Designing a nanobody against a Rhodococcus nitrite reductase subunit

The target was the small subunit of nitrite reductase (NAD(P)H) from an unclassified Rhodococcus.

Target sequence: MSVIDVRIAKLASERLEWTSVCSLSHLITGRGVAVLRSGEQGALFGLVDGTLRAVSNFDLYGCAAVISRGLVGDRKGEPIVLSPFLKQAFSLIDGRALDDESVSLPVYEVYVWAGVVQVRSTGCVVETAS

Starting nanobody, numbered sequentially rather than by an antibody scheme: QVQLVESGGGLVQAGGSLRLSCAASGRTFSINQMGWFRQAPGKERDIVAAIRWGDGKTYYADSVKGRFTISRDNAKNTVYLQMNSLKPEDTAVYYCNALWRPGGGISYYVSWGQGTQVTVSS

Here is the predicted structure of the unmutated complex.
Amino acid sequence: MSVIDVRIAKLASERLEWTSVCSLSHLITGRGVAVLRSGEQGALFGLVDGTLRAVSNFDLYGCAAVISRGLVGDRKGEPIVLSPFLKQAFSLIDGRALDDESVSLPVYEVYVWAGVVQVRSTGCVVETAS
Amino acid sequence: QVQLVESGGGLVQAGGSLRLSCAASGRTFSINQMGWFRQAPGKERDIVAAIRWGDGKTYYADSVKGRFTISRDNAKNTVYLQMNSLKPEDTAVYYCNALWRPGGGISYYVSWGQGTQVTVSS
Repeated sequence: MSVIDVRIAKLASERLEWTSVCSLSHLITGRGVAVLRSGEQGALFGLVDGTLRAVSNFDLYGCAAVISRGLVGDRKGEPIVLSPFLKQAFSLIDGRALDDESVSLPVYEVYVWAGVVQVRSTGCVVETAS
Repeated sequence: QVQLVESGGGLVQAGGSLRLSCAASGRTFSINQMGWFRQAPGKERDIVAAIRWGDGKTYYADSVKGRFTISRDNAKNTVYLQMNSLKPEDTAVYYCNALWRPGGGISYYVSWGQGTQVTVSS
């Protein structure tokens, strides 16, 4: 996997900050990209259906930042990633471990502008954007 | 899924013009933005221009500012790229791109067209 150029964008808001993390053209469908945001490592995925999802790259079961190298798939239509260490399945929608309800990965919001992918920490997800 | 169909590519002499079109089609969706990327042989696919649907905000790569104009037809879910004063360096496969949402959804989807060849002879 190529090193991803990271652009740090300054947001003018005192709210959640968007961080530029890679070019959209660097995403390969079905493969993860490790990205850096404010000292945290995320895993960014472009899925077959065209969605972009981002979760923490840290696999709590394996104690390693490896989620971006996991295998992408689905269970009953829900997109998942299998950690390469112990084959734990995590939802790419909400980060939960499908086989252990007590474990979840942090999830990031994803946006794109002018070919640049941006992420931020999940706050309240609001369906008012239209 | 939104499908993107490009048209308008071809061979043109330096100094000439071409107009690319890209129509988005599919069931119940709303476009957030559309744009054009290009990929020359041996190079990465790079952004050329983008337009945001809600407010019409545009972006242009420095190499095309003043020569290319992106525009949209909201009723037809179509984006256009007017390319004037073409140079041999503009030779590339041009790809249409869309960021969109299905009705009722909160997640953005990315779609790419299959690409259209633009060749500018000197």

Every structure and outcome here was computed, and none was measured in an experiment.

The first design carried A50L/T58A/Y108V, and predicted binding was sharply reduced from the start. The nanobody's A50, in CDR2, had rested against target W113 and A114, T58 had only grazed target W113, and Y108 in CDR3 had leaned on target Y111. Leucine may have been too bulky at position 50, but the mutant could not be placed reliably, and no one mutation can be blamed.

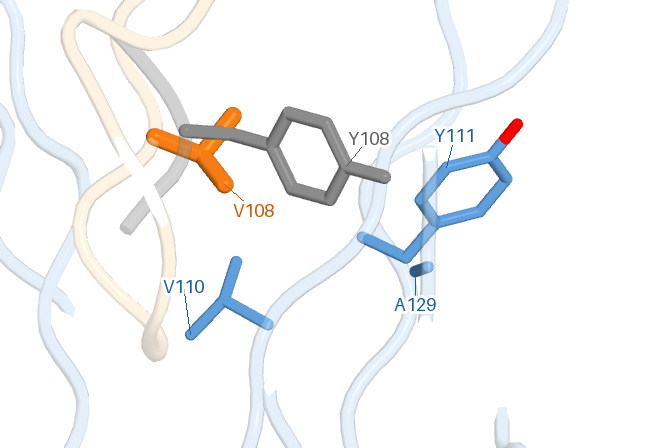
Y108V laid onto the starting pose near target V110, Y111 and A129, with the old side chain gray, the new one orange and target residues blue. Each close-up shows one of several predicted models, with close polar atoms joined by dashes; the text follows the consensus of the predictions, so the two can differ.

L99K/I106D/V110T, all in CDR3, also greatly reduced predicted binding, so the starting nanobody remained the incumbent, the best design so far. Its L99 had touched target V112 and its V110 had touched target L24 and L52, while I106 had no stable partner. No trustworthy complex emerged, though placing charged and polar groups against this greasy patch was a plausible cost.

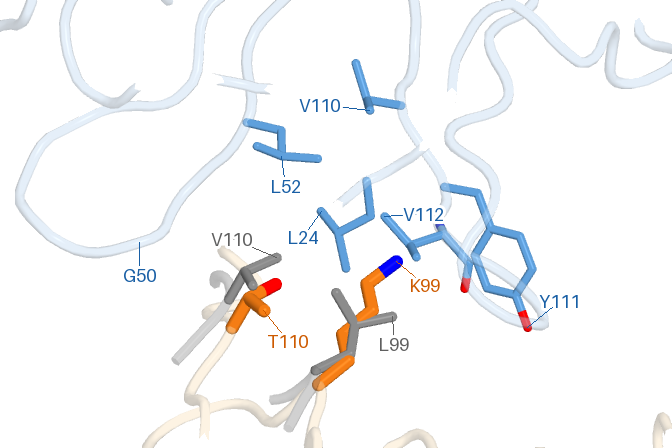
V110T and L99K with target L24, G50, L52 and V112.

Y109I alone improved predicted binding and became the incumbent. The CDR3 tyrosine had spread across target D49, G50 and T51, whereas isoleucine touched only G50. Meanwhile, binder Y108 gained a hydrogen bond to the backbone of target V112, and framework W112 reached target S25. The smaller side chain may have let its neighbors settle closer.

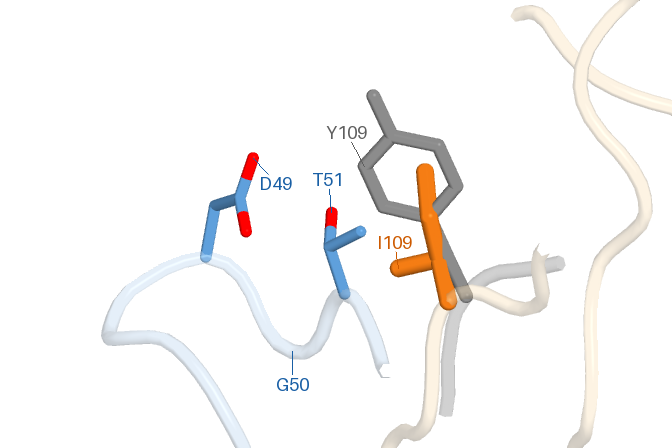
Y109I beside target D49, G50 and T51.

With Q33Y/A50W/I109Y, predicted binding was reduced far below the incumbent's. Binder Q33, in CDR1, had hydrogen-bonded to the backbone of target V112 and, like A50, lain against target W113. The third mutation restored the starting tyrosine. The new binding position was uncertain, so crowding by large rings around target W113 is only a possible explanation.

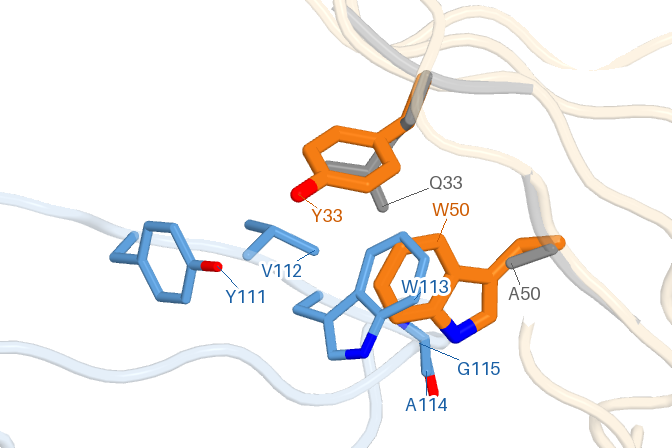
Q33Y and A50W laid onto the earlier pose, along target Y111 to G115.

L99I left predicted binding essentially unchanged and was not kept. Isoleucine met target V112 as leucine had, as might be expected of two similar hydrophobic side chains. Hydrogen bonds from binder S107 and Y108 to the target backbone disappeared without an evident penalty.

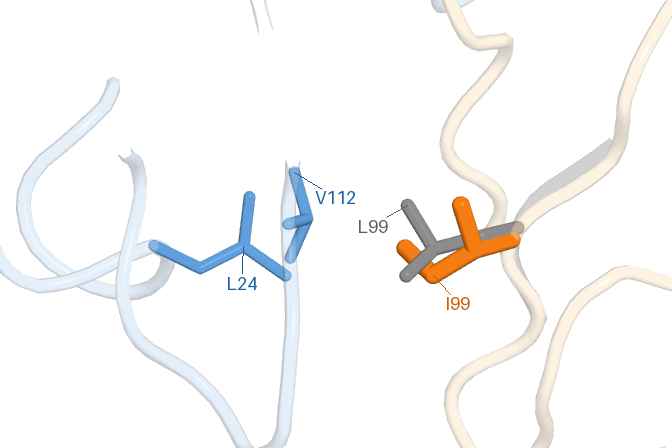
L99I near target L24 and V112.

Predicted binding was also about unchanged by V110A, and the incumbent kept its valine. Alanine gave up packing against target L24 and L52 but preserved the hydrogen bond with target G50. That bond joins two backbones, so it can survive the shortening of a side chain.

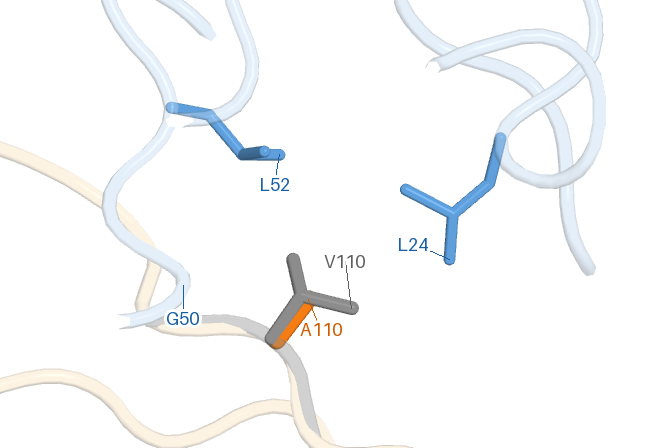
V110A with target L24, G50 and L52.

Next came L99Y, which improved predicted binding and joined Y109I in the incumbent. Leucine had reached only target V112, while tyrosine spanned both V112 and L24, suggesting that a broad ring covered this hydrophobic patch better. Binder R101 also gained a hydrogen bond to the backbone of target V110, and the backbone of binder I106 gained one to target R53. Some framework packing on target S25 was lost, as was the bond from binder Q33 to target A114.

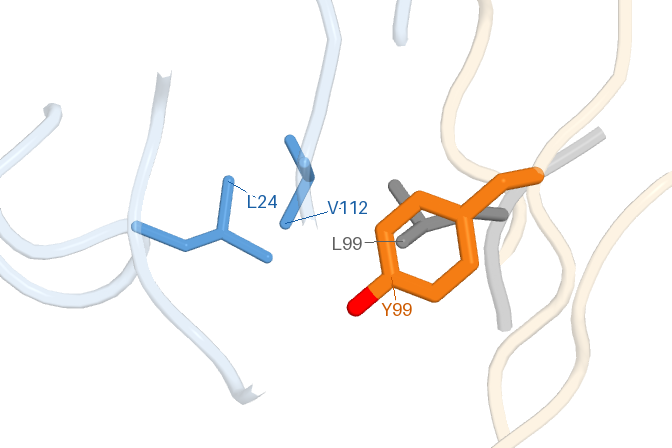
L99Y with target L24 and V112.

V110A was then tried on the new incumbent, and this time predicted binding was reduced. Alanine kept the backbone bond with target G50 but touched target L24 instead of L52. Binder Y99 lost its own contact with L24, and binder R101 lost its hydrogen bond. Valine may have helped hold the loop in the arrangement that came with Y99. A mutation tolerated in one background can be costly in another.

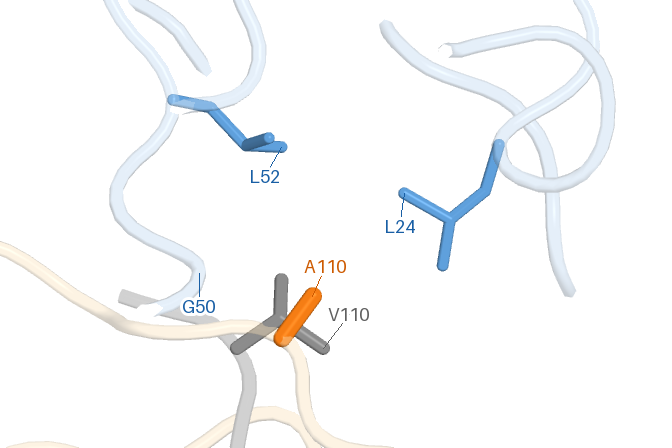
V110A in the Y99 background, beside target L24, G50 and L52.

Q33N/Y108F/I109A reduced predicted binding. Binder N33 and F108 retained their predecessors' partners, while A109 kept target T51 but let go of G50. Elsewhere, binder R45 and R101 lost hydrogen bonds, although N32 and R52 gained bonds to target Y111. These mixed changes did not single out a cause.

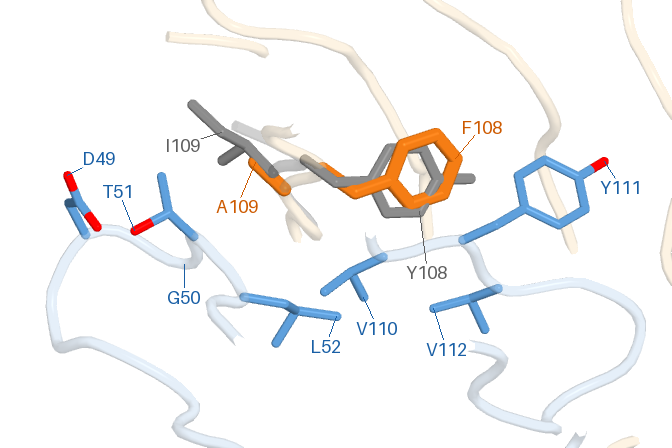
Y108F and I109A among target D49 to L52 and V110 to V112.

After Y108W, predicted binding was about unchanged, and tyrosine stayed. It had formed a backbone bond with target L52 and packed against target V110, Y111 and V112, whereas tryptophan only skimmed target G50, T51 and L52. New hydrogen bonds from binder N32 and Q33 may have compensated, but the contacts do not really explain why so much change cost so little.

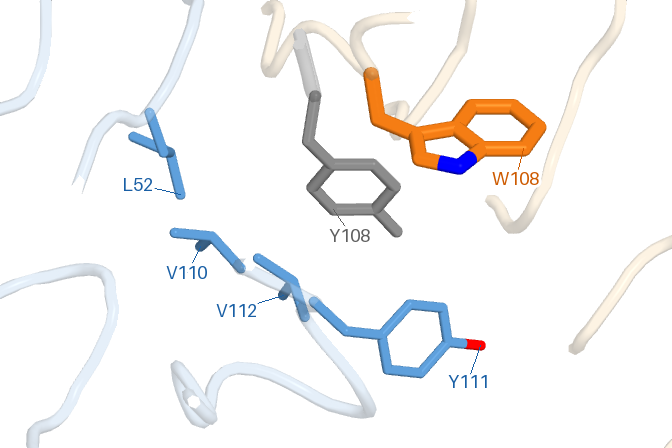
Y108W with target L52, V110, Y111 and V112.

N97M, at the base of CDR3, left predicted binding effectively unchanged and was dropped. Asparagine had only brushed target L24, and methionine found no lasting partner. Contacts shifted elsewhere, but neither side chain appeared to contribute much directly.

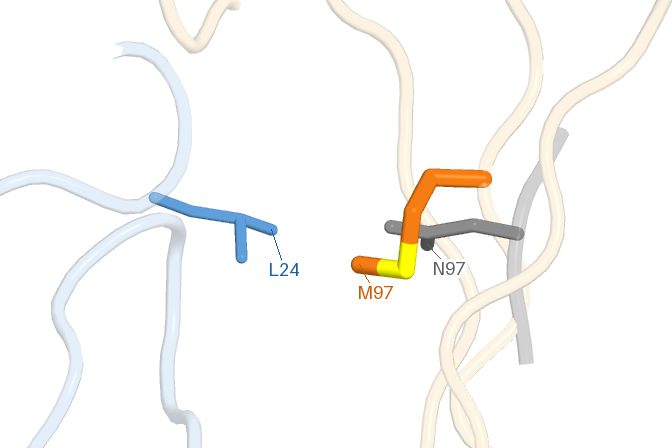
N97M and target L24.

The design with I51R/I106E/Y108L showed improved predicted binding, and all three mutations were carried forward. Position 51 in CDR2 remained at the fringe of target W113. Binder E106 lost the backbone hydrogen bond and packing that isoleucine had made with target R53, so a salt bridge cannot be assumed despite the opposite charges. Binder L108 kept the backbone bond with target L52 and the packing on Y111 and V112, and binder R52 gained a hydrogen bond to target Y111. That bond may have helped, but it had also appeared with Q33N/Y108F/I109A, and the credit cannot be divided.

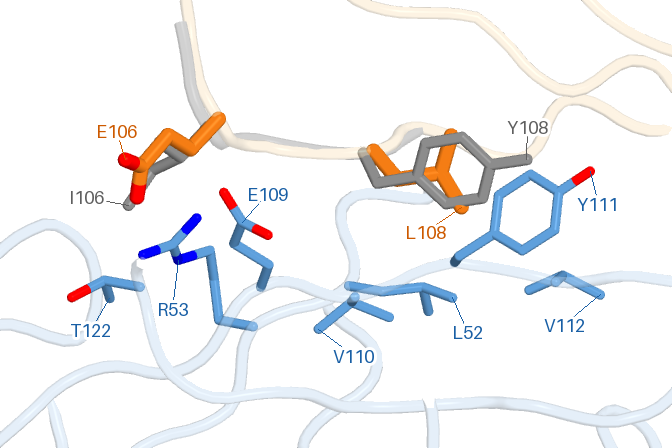
Y108L and I106E with target L52, R53, E109, Y111 and V112.

A50T/Y99P/L108F reduced predicted binding by a wide margin, leaving no dependable model of the complex. In the incumbent, A50 had met target W113, Y99 had bridged target L24 and V112, and L108 had covered target Y111 and V112. Proline removes the aromatic ring and constrains the backbone, which makes it a reasonable suspect, but added bulk at either other position could also have mattered.

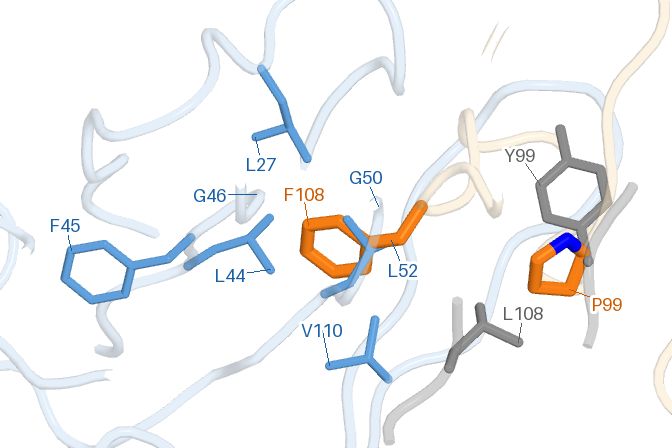
L108F and Y99P laid onto the earlier pose, with target residues including G50, L52 and V110.

For N97W/R101H/S107G, predicted binding was reduced. Tryptophan reached target L24, V112, A114 and G115, far more surface than asparagine had. However, the other two CDR3 positions lost their hydrogen bonds, from R101 to the backbone of target V110 and from S107 to target R53. Binder Y99 also came off target L24, and A50 off target W113. The added packing apparently did not repay these losses.

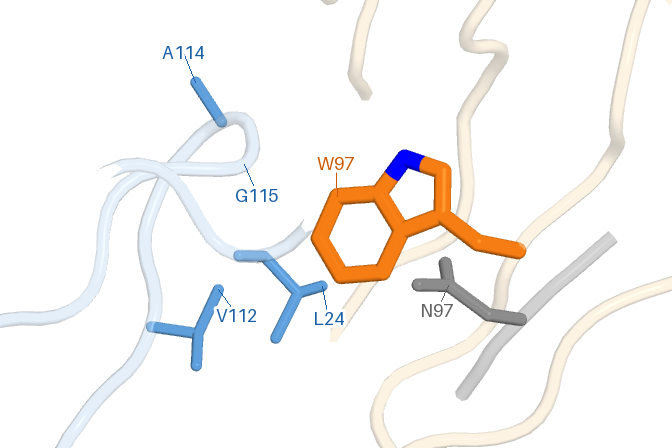
N97W with target L24, V112, A114 and G115.

Q33Y/L108M/V110L greatly reduced predicted binding. The original residues had all made hydrogen bonds to the target backbone, at V112, L52 and G50 respectively. The mutant was modelled in a different pose, with Y33 on target I8 and L11, L110 on target I8, and M108 without a consistent contact. The move suggests that this combination no longer fitted the original site.

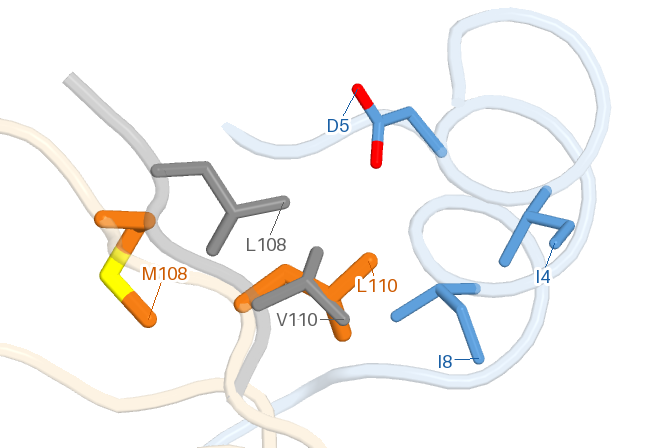
L108M and V110L near target I4, D5 and I8, with the earlier binder laid onto this design's pose.

Y99F left predicted binding roughly unchanged, so the incumbent stood. Phenylalanine covered target L24 and V112 just as tyrosine had, which implies that the ring mattered more than its hydroxyl group.

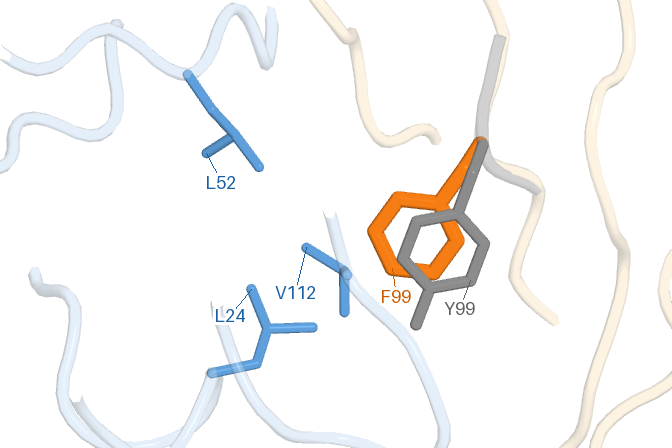
Y99F with target L24, L52 and V112.

The best design overall therefore carried I51R/L99Y/I106E/Y108L/Y109I. Its predicted binding was greatly improved over the starting nanobody's, and its interface was modelled with confidence.

Final sequence: QVQLVESGGGLVQAGGSLRLSCAASGRTFSINQMGWFRQAPGKERDIVAARRWGDGKTYYADSVKGRFTISRDNAKNTVYLQMNSLKPEDTAVYYCNAYWRPGGGESLIVSWGQGTQVTVSS

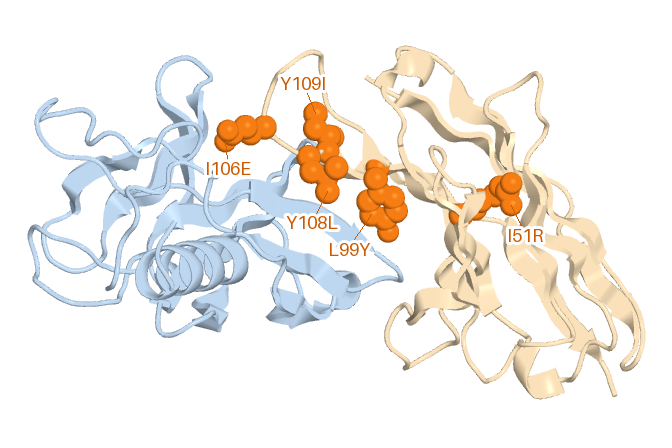
The final complex, with the target pale blue, the binder pale orange and side chains that differ from the start as orange spheres.

Against this target, the predictions favored a CDR3 that combined hydrophobic packing with backbone pairing. Binder position 99 did best with an aromatic ring, tyrosine or phenylalanine, across target L24 and V112. Isoleucine was preferred to tyrosine at 109, beside target G50. Binder L108 and V110 bonded to the backbones of target L52 and G50. Position 108 accepted several sizeable hydrophobic side chains, while 110 favored valine over alanine once Y99 was present.

Around that core, the favored design surrounded target W113 with binder Q33, a small A50, R52, K57 and Y59. It kept polar R101 and S107 for hydrogen bonds to target V110 and R53, and framework E44 and R45 bonded to target H26 and S25. The predictions argued against bulkier residues at binder positions 33 and 50, lysine or proline at 99, and removing R101 and S107 together, although each of those warnings came from designs with several mutations at once.